The site on this target, a dihydroneopterin aldolase/epimerase domain-containing protein from Betaproteobacteria, posed a mixed chemical problem. A binder had to cover aromatic rings, a valine and a proline while accommodating the aspartates, arginine and polar backbone beside them. The starting point was an 80-residue minibinder. All structures and changes in binding described here were computed, not measured.

Target sequence: MLAEIFLRDFVFDCFIGIHDFERGVRQRMQLNIVLQVTRMVPPRDDIALVLDYDYLRLQTLALVKDRVFETQEYLLGKVVDIAFGHPEVIGVLVETCKPDVYPDSAGVGCRLRLSRDEYQALRQQGAWLAD

Starting binder: RPRTFEEKANLLRSLLRFYVEQMGLESYELKPKDVNGKKGFTIRIKSPEKLSDRIASKMADQIQYFAKGLDVEATVEFVV

Folding the sequences together gives this model.
């Protein structure tokens, strides 16, 4: 079985960007995460038998709390690290979006689809986040 | 330490310059305003042509959300 769990249209505030107004004031960030997993339907109605997805929101909020980001690409990379922190996750689709950049656009963002095998290969090659 | 009112004004001016440059607007005015005992600003944005209601409304929402992050009130109007 290949199944998906998602966090959809999660909006939070963070310091992101290089403009003076961006460095001093939190901006809206919209996050979408899809986790690919191999189990979904539990044999009984018991919370202990399903993947706990609460870490996605909680760890993202902790990540951005007292931190300034310059690029969405780097923030996205950190969220991918969070998503793969659960060992049952075999793939991710992560999207960040700044909805407030241009009034004539719904937003400017970046999206990355990555399997755990690809993720581990990138890390092994030194082609992932250094910190 | 908390920002001064003038520091907040300067951040708003930086944001408004960004909009003027990126959206092809003509100019902006930023003036102090007291609303129900809370300090804030009146913002007037001049454009060479009337902005669509959708774009003007979204720009005002974006500016007001930014101002909320500075703990100030902002009212936005659009003129040609």
């Amino acid at each position: 079985m290949l199944a998906e769990i998602f966090l959809r249209d999660f909006v939070f505030d963070c310091f992101i960007g290089i403009h003076d107004f961006e460095r001093g004031v939190r901006q809206r960030m919209q996050l979408n995460i899809v986790l690919q997993v191999t189990r979904m339907v539990p044999p009984r109605d018991d919370i202990a038998l399903v993947l706990d997805y609460d870490y996605l929101r909680l760890q993202t909020l902790a990540l951005v709390k007292d931190r300034v980001f310059e690029t969405q690409e780097y923030l996205l990379g950190k969220v991918v690290d969070i998503a793969f922190g659960h060992p049952e996750v075999i793939g991710v689709l992560v999207e960040t979006c700044k909805p407030d950049v241009y009034p004539d656009s719904a937003g400017v963002g970046c999206r990355l689809r990555l399997s755990r095998d690809e993720y581990q290969a990138l890390r092994q090659q030194g082609a992932w986040l250094a910190d | 330490r908390p920002r001064t009112f003038e520091e907040k004004a300067n951040l708003l001016r930086s944001l408004l310059r960004f909009y003027v440059e990126q959206m092809g607007l003509e100019s902006y005015e930023l003036k102090p305003k007291d609303v129900n005992g809370k300090k804030g600003f009146t913002i007037r944005i001049k454009s060479p042509e009337k902005l669509s209601d959708r774009i003007a409304s979204k720009m005002a929402d974006q500016i007001q959300y930014f101002a909320k992050g500075l703990d100030v009130e902002a009212t936005v109007e659009f003129v040609v």

The binder's first helix lay against target H19, F21 and the loop from Y102 to D104. Its second helix ran from that loop to target D13, R28 and V25. Each design was made from the template, meaning the best binder so far, and every substitution was in the binder.

## Design 1: positions 18 and 54

F to W at position 18 enlarged a first-helix ring resting on target H19 and F21. R to G at position 54 removed a second-helix side chain that grazed target P103. In silico, the pair left affinity about the same, and the template was kept. W18 retained the same partners, G54 had no stable contact, and binder I55 gained target P103. Position 18 apparently had room for a larger ring.

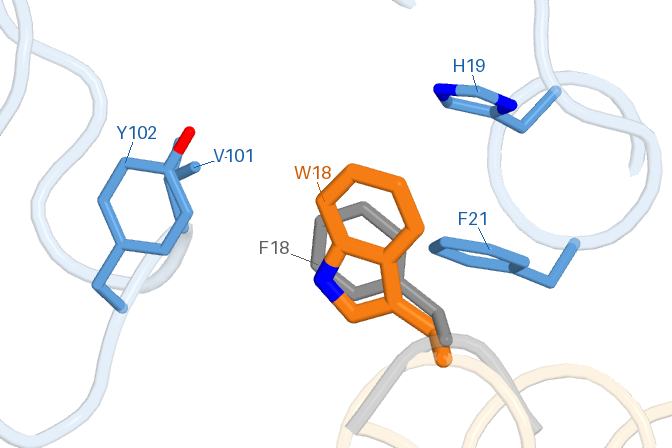
F to W at position 18, with the old side chain gray, the new one orange, and target H19, F21, V101 and Y102 blue. The close-ups each come from a single predicted structure, whose polar contacts are dashed; some don't hold up in repeat predictions, and the text doesn't count them.

## Design 2: positions 11 and 18

L to E at position 11 changed a first-helix residue that brushed target D20, F21 and V25, while F to M at position 18 removed the ring against target H19 and F21. As a result, predicted affinity fell sharply. The binder could not be placed reliably, so repulsion between E11 and target D20 was only a possible explanation.

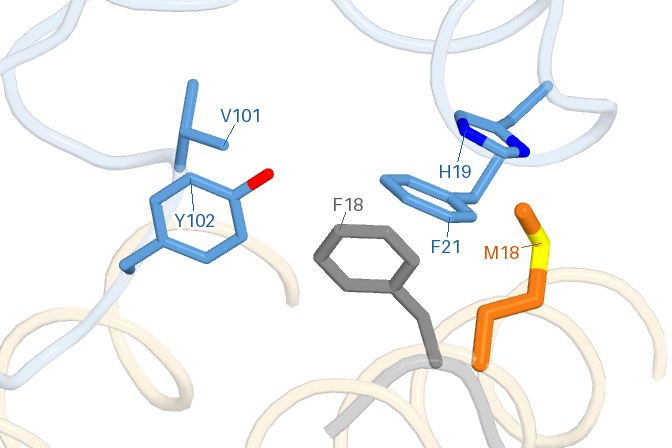
F to M at position 18, laid onto the template's pose, with target H19, F21, V101 and Y102.

## Design 3: positions 15 and 55

L to V at position 15 shortened a first-helix contact with target F21, and I to T at position 55 altered a second-helix contact with target D104. Relative to the template, this was predicted to be a poorer binder. V15 still met target F21, but T55 only skimmed target P103 and D104. Looser packing was a plausible cause, though neither substitution was tested alone.

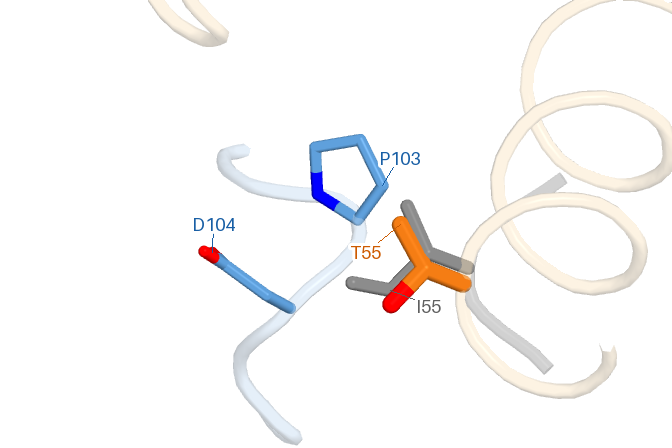
I to T at position 55, beside target P103 and D104.

## Design 4: positions 18 and 54

F to T at position 18 removed the ring on target H19 and F21, and R to E at position 54 reversed a charge lightly touching target P103. Modelled target engagement was comparable to that of the template, which stayed. T18 kept only target F21, and E54 had no lasting partner. Binder I55 gained target P103 and binder Q62 hydrogen-bonded to the backbone of target Y102, perhaps offsetting the lost ring.

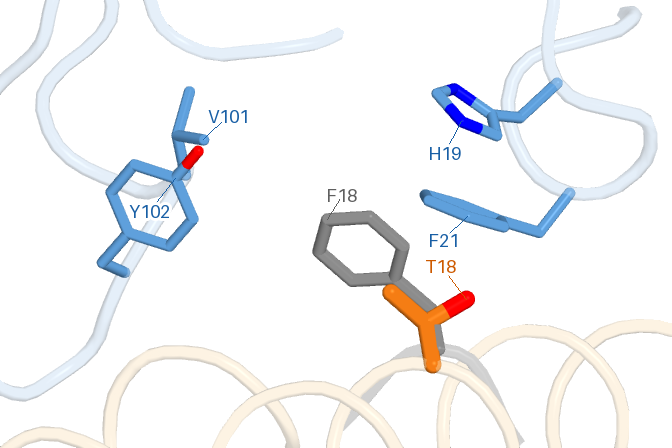
F to T at position 18, with target H19, F21, V101 and Y102.

## Design 5: positions 15 and 66

L to F at position 15 added a ring beside target F21, while F to T at position 66 removed a second-helix ring covering target F21 and V25. In silico, these substitutions lowered affinity. No dependable pose emerged to explain why, although threonine would be expected to cover a nonpolar patch less well than phenylalanine.

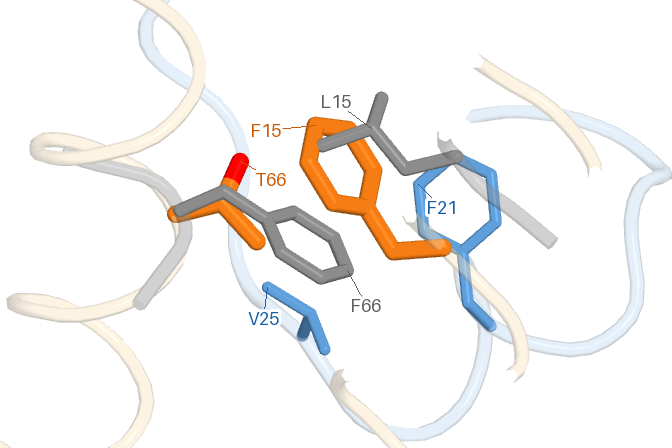
F to T at position 66 and L to F at position 15, with target F21 and V25.

## Design 6: positions 3, 15 and 62

R to F at position 3 replaced a loop residue that lay against target G24 and hydrogen-bonded to its backbone. L to W at position 15 added bulk at target F21. Q to Y at position 62 replaced a second-helix residue that touched target D100 and bonded to the backbone of target P99. As a result, computed affinity dropped steeply. The pose was uncertain, leaving crowding by the new rings as a guess.

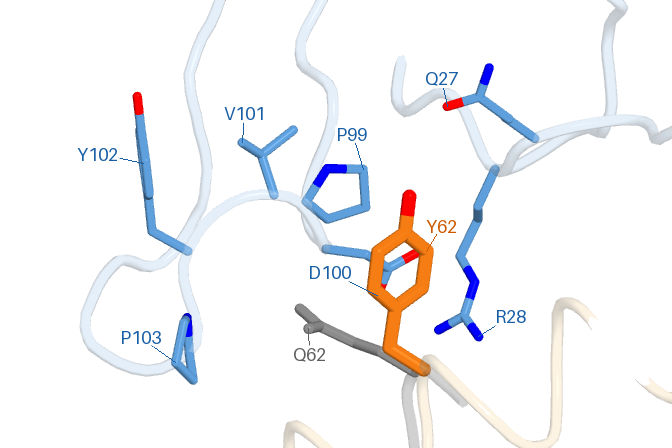
Q to Y at position 62, with target Q27, R28 and P99 through P103.

## Design 7: positions 15, 55 and 65

L to P at position 15 and I to W at position 55 changed contacts with target F21 and D104, respectively. Y to H at position 65 replaced a second-helix ring that lay across target D13 and R28 and hydrogen-bonded to the aspartate. Relative to the template, the predicted binder was far poorer. No trustworthy pose was available to apportion the loss, but proline may have disrupted the first helix, and histidine lacks tyrosine's reach.

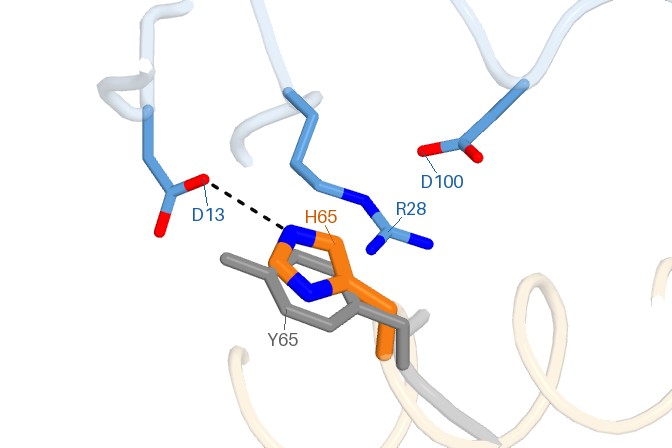
Y to H at position 65, near target D13, R28 and D100.

## Design 8: positions 18 and 66

F to Y at position 18 added a hydroxyl near target H19 and F21, and F to L at position 66 removed the ring over target F21 and V25. Modelled engagement was greatly reduced. The binding geometry was unresolved. Since position 18 had accepted both tryptophan and threonine, suspicion leaned toward position 66, without clearing the hydroxyl.

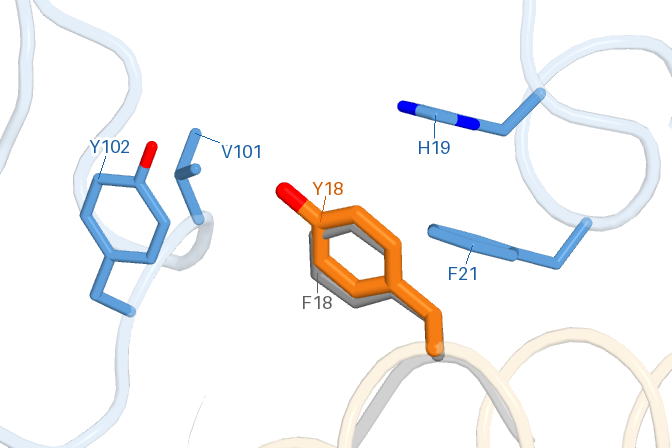
F to Y at position 18, with target H19, F21, V101 and Y102.

## Design 9: positions 11, 18 and 69

L to H at position 11 altered a faint contact with target D20, F21 and V25, and F to V at position 18 shrank the residue on target H19 and F21. G to K at position 69 added a side chain where the second helix grazed target V25. In silico, the combination weakened binding. With no reliable placement, contacts could not explain the loss, and the starting binder remained the template.

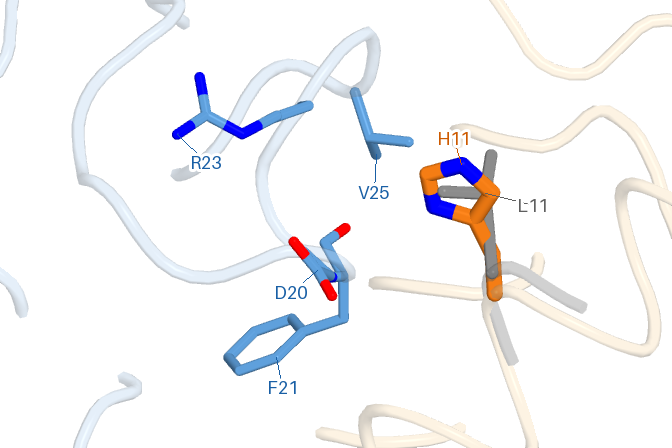
L to H at position 11, near target D20, F21, R23 and V25.

## Design 10: position 3

R to L at position 3 replaced the loop arginine that touched target G24 and hydrogen-bonded to its backbone. Predicted affinity held, and the substitution was not carried forward. L3 hardly reached target G24, but binder L11 now did, possibly compensating. Binder D61 lost both its salt bridge to target R28 and its proximity to the like-charged target D100, effects that may have cancelled.

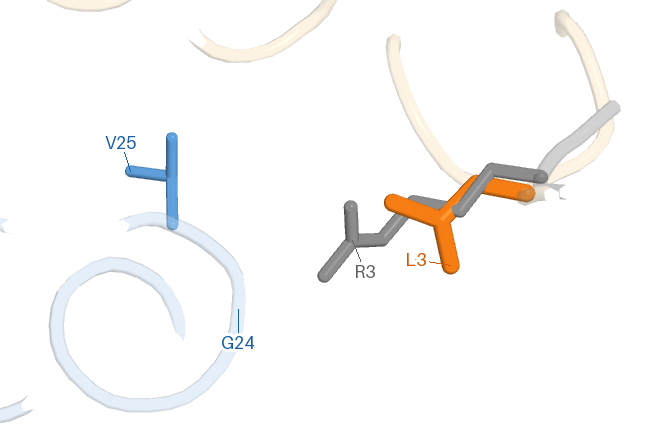
R to L at position 3, beside target G24 and V25.

## Design 11: positions 3 and 15

R to Y at position 3 changed the residue bonded to the backbone of target G24, and L to K at position 15 put a charged side chain against target F21. Relative to the template, this was predicted to be a far better binder, and it became the new template.

Y3 preserved the packing and backbone hydrogen bond at target G24, and K15 still lay against target F21. Binder I55 gained target P103, while binder D61 again lost its charge interactions with target R28 and D100. Lysine can rest its hydrocarbon stem on a ring while its tip stays in polar surroundings, which may have suited this spot. The contacts did not explain the size of the gain.

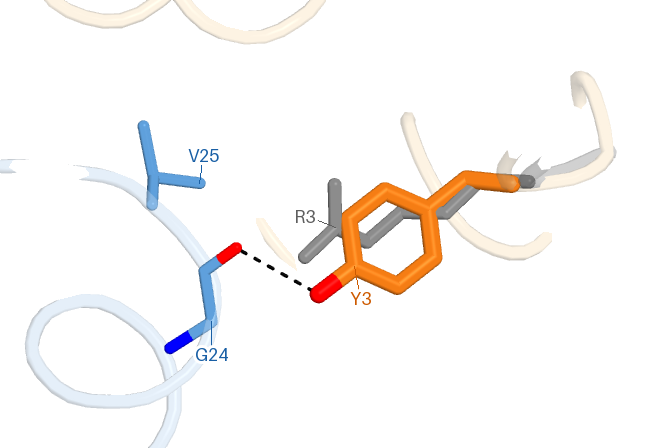
R to Y at position 3, beside target G24 and V25.

## Design 12: position 15

K to M at position 15 exchanged the lysine on target F21 for a similarly flexible, uncharged residue. Modelled engagement was reduced, so lysine stayed. M15 still touched target F21, binder F18 lost a contact with target V101, and binder D61 regained its salt bridge to target R28. This isolated substitution suggested that lysine's charged tip offered something beyond packing.

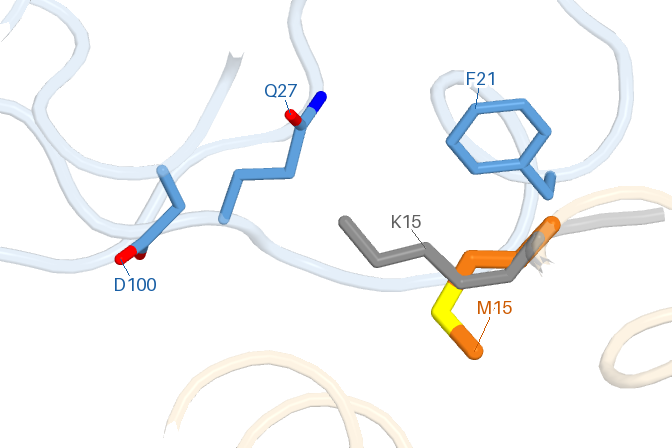
K to M at position 15, with target F21, Q27 and D100.

## Design 13: positions 22, 58 and 61

Q to E at position 22 charged a first-helix residue on target Y102. In the second helix, K to R at position 58 replaced a residue touching target P103 and bonded to the backbone of target S105, while D to E at position 61 lengthened an acid that scarcely reached target R28. In silico, the set raised affinity, and all three substitutions entered the template.

E22 stayed on target Y102. R58 kept target P103 but hydrogen-bonded to the backbone of target P99 instead. E61 formed a salt bridge with target R28, though it also approached the like charge of target D100. Longer reach may have helped, but no single substitution could be credited.

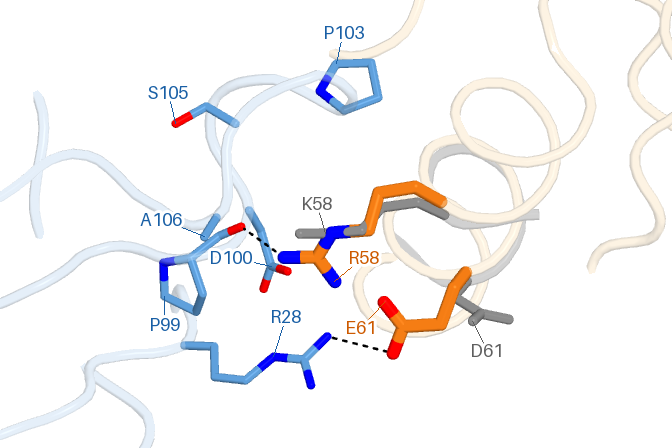
K to R at position 58 and D to E at position 61, with target R28, P99, D100, P103 and S105.

## Design 14: position 69

G to N at position 69 added a small amide where glycine had only brushed target V25. As a result, predicted affinity increased, and this design became the template. N69 hydrogen-bonded to target D13 and the backbone of target R26, and binder R58 gained a salt bridge with target D100. The amide probably helped by reaching polar groups that glycine could not.

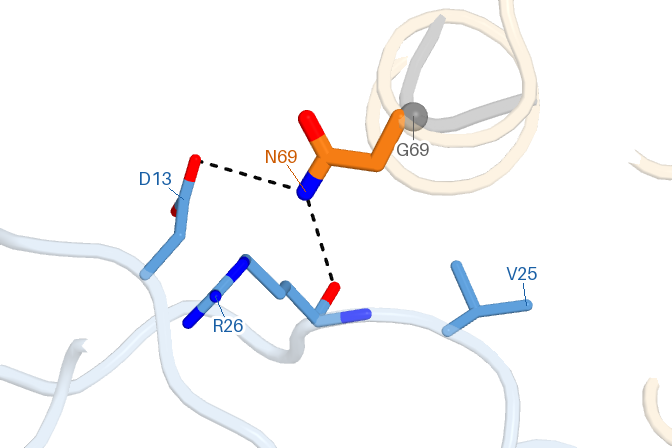
G to N at position 69, with target D13, V25 and R26.

## Design 15: position 65

Y to N at position 65 replaced the tyrosine spanning target D13 and R28 and hydrogen-bonded to the former. Relative to the template, this made a far poorer binder in the prediction. N65 found no stable partner. Elsewhere, binder L11 lost its packing against target V25, E61 its bridge to target R28, and Q62 its bond to the backbone of target P99. The tyrosine seemed to support contacts beyond its own.

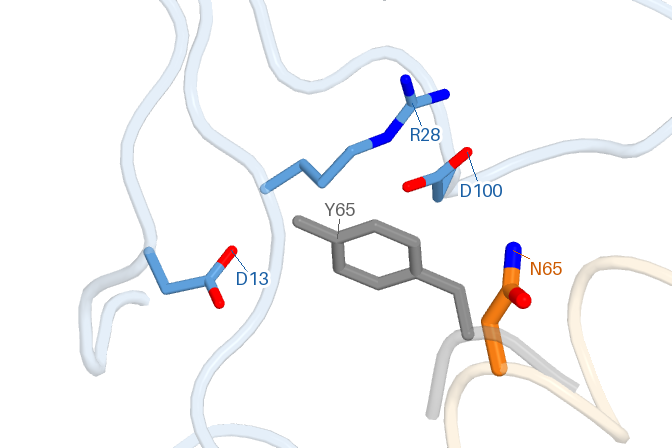
Y to N at position 65, near target D13, R28 and D100.

## Design 16: position 65

Y to D at position 65 put an acid in place of the ring on target D13 and R28. Modelled engagement fell far below the template's. D65 made no lasting contact, even with target R28, and the same surrounding interactions vanished as with asparagine. New hydrogen bonds from binder S14 and Q62 to the target backbone, at F21 and D100 respectively, did not compensate. The similar results with neutral and acidic residues pointed to lost size and reach more than charge.

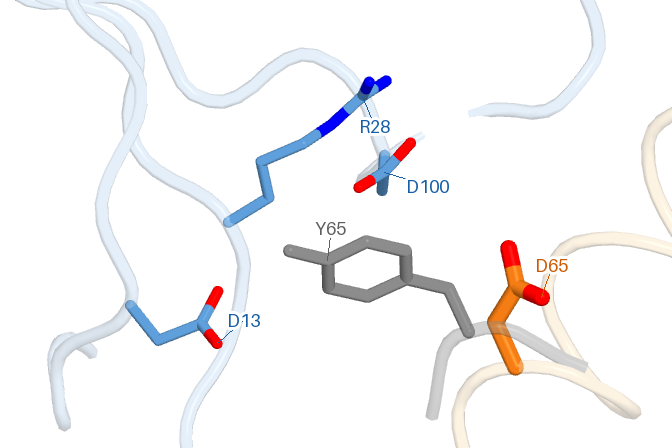
Y to D at position 65, near target D13, R28 and D100.

## Design 17: positions 23, 58 and 66

M to F at position 23 changed a first-helix contact with target P103 and D104, and F to I at position 66 changed the cover over target F21 and V25. R to M at position 58 removed an arginine that bridged to target D100, bonded to the target P99 backbone, touched target P103 and sat near target R28. In silico, affinity declined, and the template stood.

F23 and I66 kept their predecessors' partners, but M58 retained only target P103. Binder E22 left target Y102 and binder Q62 lost its bond to target P99, although binder S14 gained one to the backbone of target F21. Losing the arginine's polar contacts plausibly contributed, but the effects were inseparable.

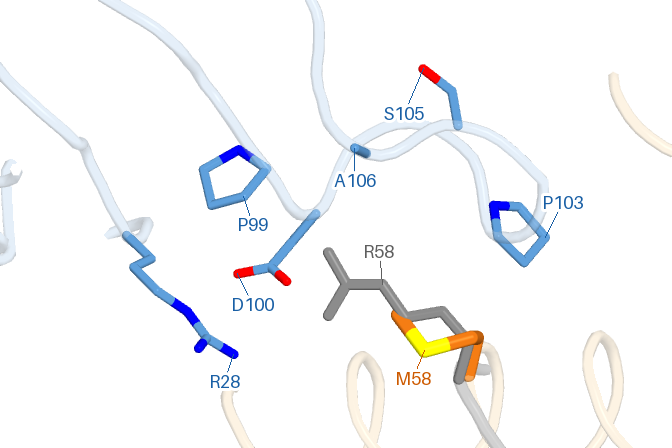
R to M at position 58, with target R28, P99, D100, P103 and S105.

## Design 18: positions 11 and 66

L to F at position 11 enlarged the residue on target V25, and F to K at position 66 replaced the ring over target F21 and V25. As a result, computed affinity decreased, and neither was kept. F11 touched target G24 and V25. K66 kept target V25 but traded packing against target F21 for a hydrogen bond to its backbone, and binder K15 bonded to the backbone of target V101. Binder Y3, F18 and E22 lost packing against target G24, H19 and Y102, respectively. The new bonds apparently did not repay the lost packing.

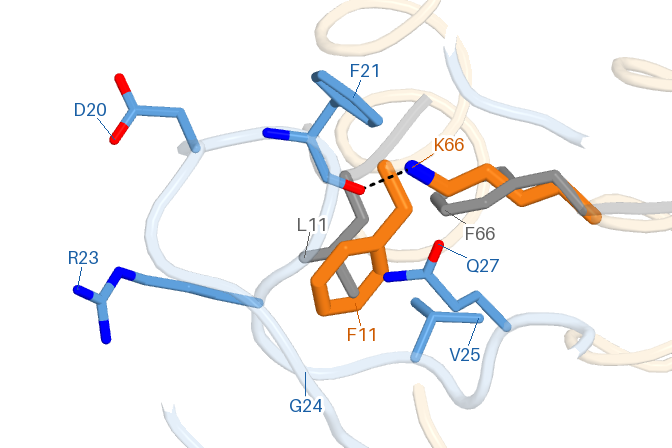
L to F at position 11 and F to K at position 66, with target D20, F21, G24 and V25.

## The resulting binder and the site's preferences

Design 14 was the best overall and was predicted to bind far better than the start. It carried R to Y at position 3, L to K at 15, Q to E at 22, K to R at 58, D to E at 61 and G to N at 69.

Final binder: RPYTFEEKANLLRSKLRFYVEEMGLESYELKPKDVNGKKGFTIRIKSPEKLSDRIASRMAEQIQYFAKNLDVEATVEFVV

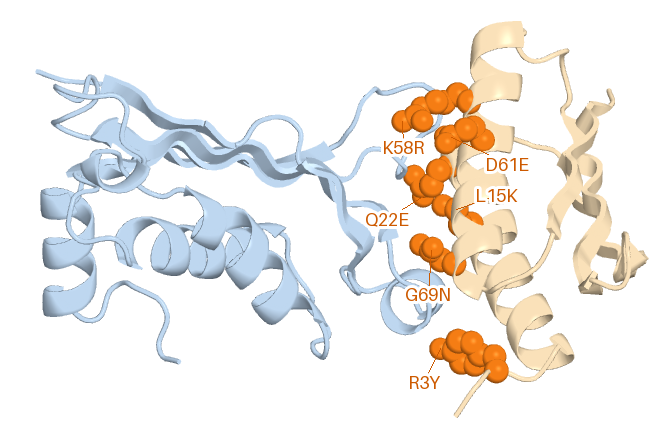
The whole final complex, with the target pale blue, the binder pale orange, and side chains differing from the start as orange spheres.

The predictions favored nonpolar cover over target F21, V25 and P103, bordered by side chains able to reach the target's charges and backbone. Single substitutions gave the clearest support to binder Y65 across target D13 and R28, N69 bonding to target D13 and the R26 backbone, and lysine over methionine at position 15 beside target F21. Binder Y3 at target G24, E22 at target Y102, R58 at target P99 and D100, and E61 at target R28 were favored only as parts of combinations.

Phenylalanine appeared worth keeping at position 66, since every design replacing it fared worse, although each carried other substitutions. Position 18 accepted tryptophan or threonine alongside changes at the peripheral position 54. The predictions argued most directly against short polar residues at position 65 and, more tentatively, against proline or large rings at 15, replacing the leucine at 11, shrinking the isoleucine at 55 and removing the positive charge at 58.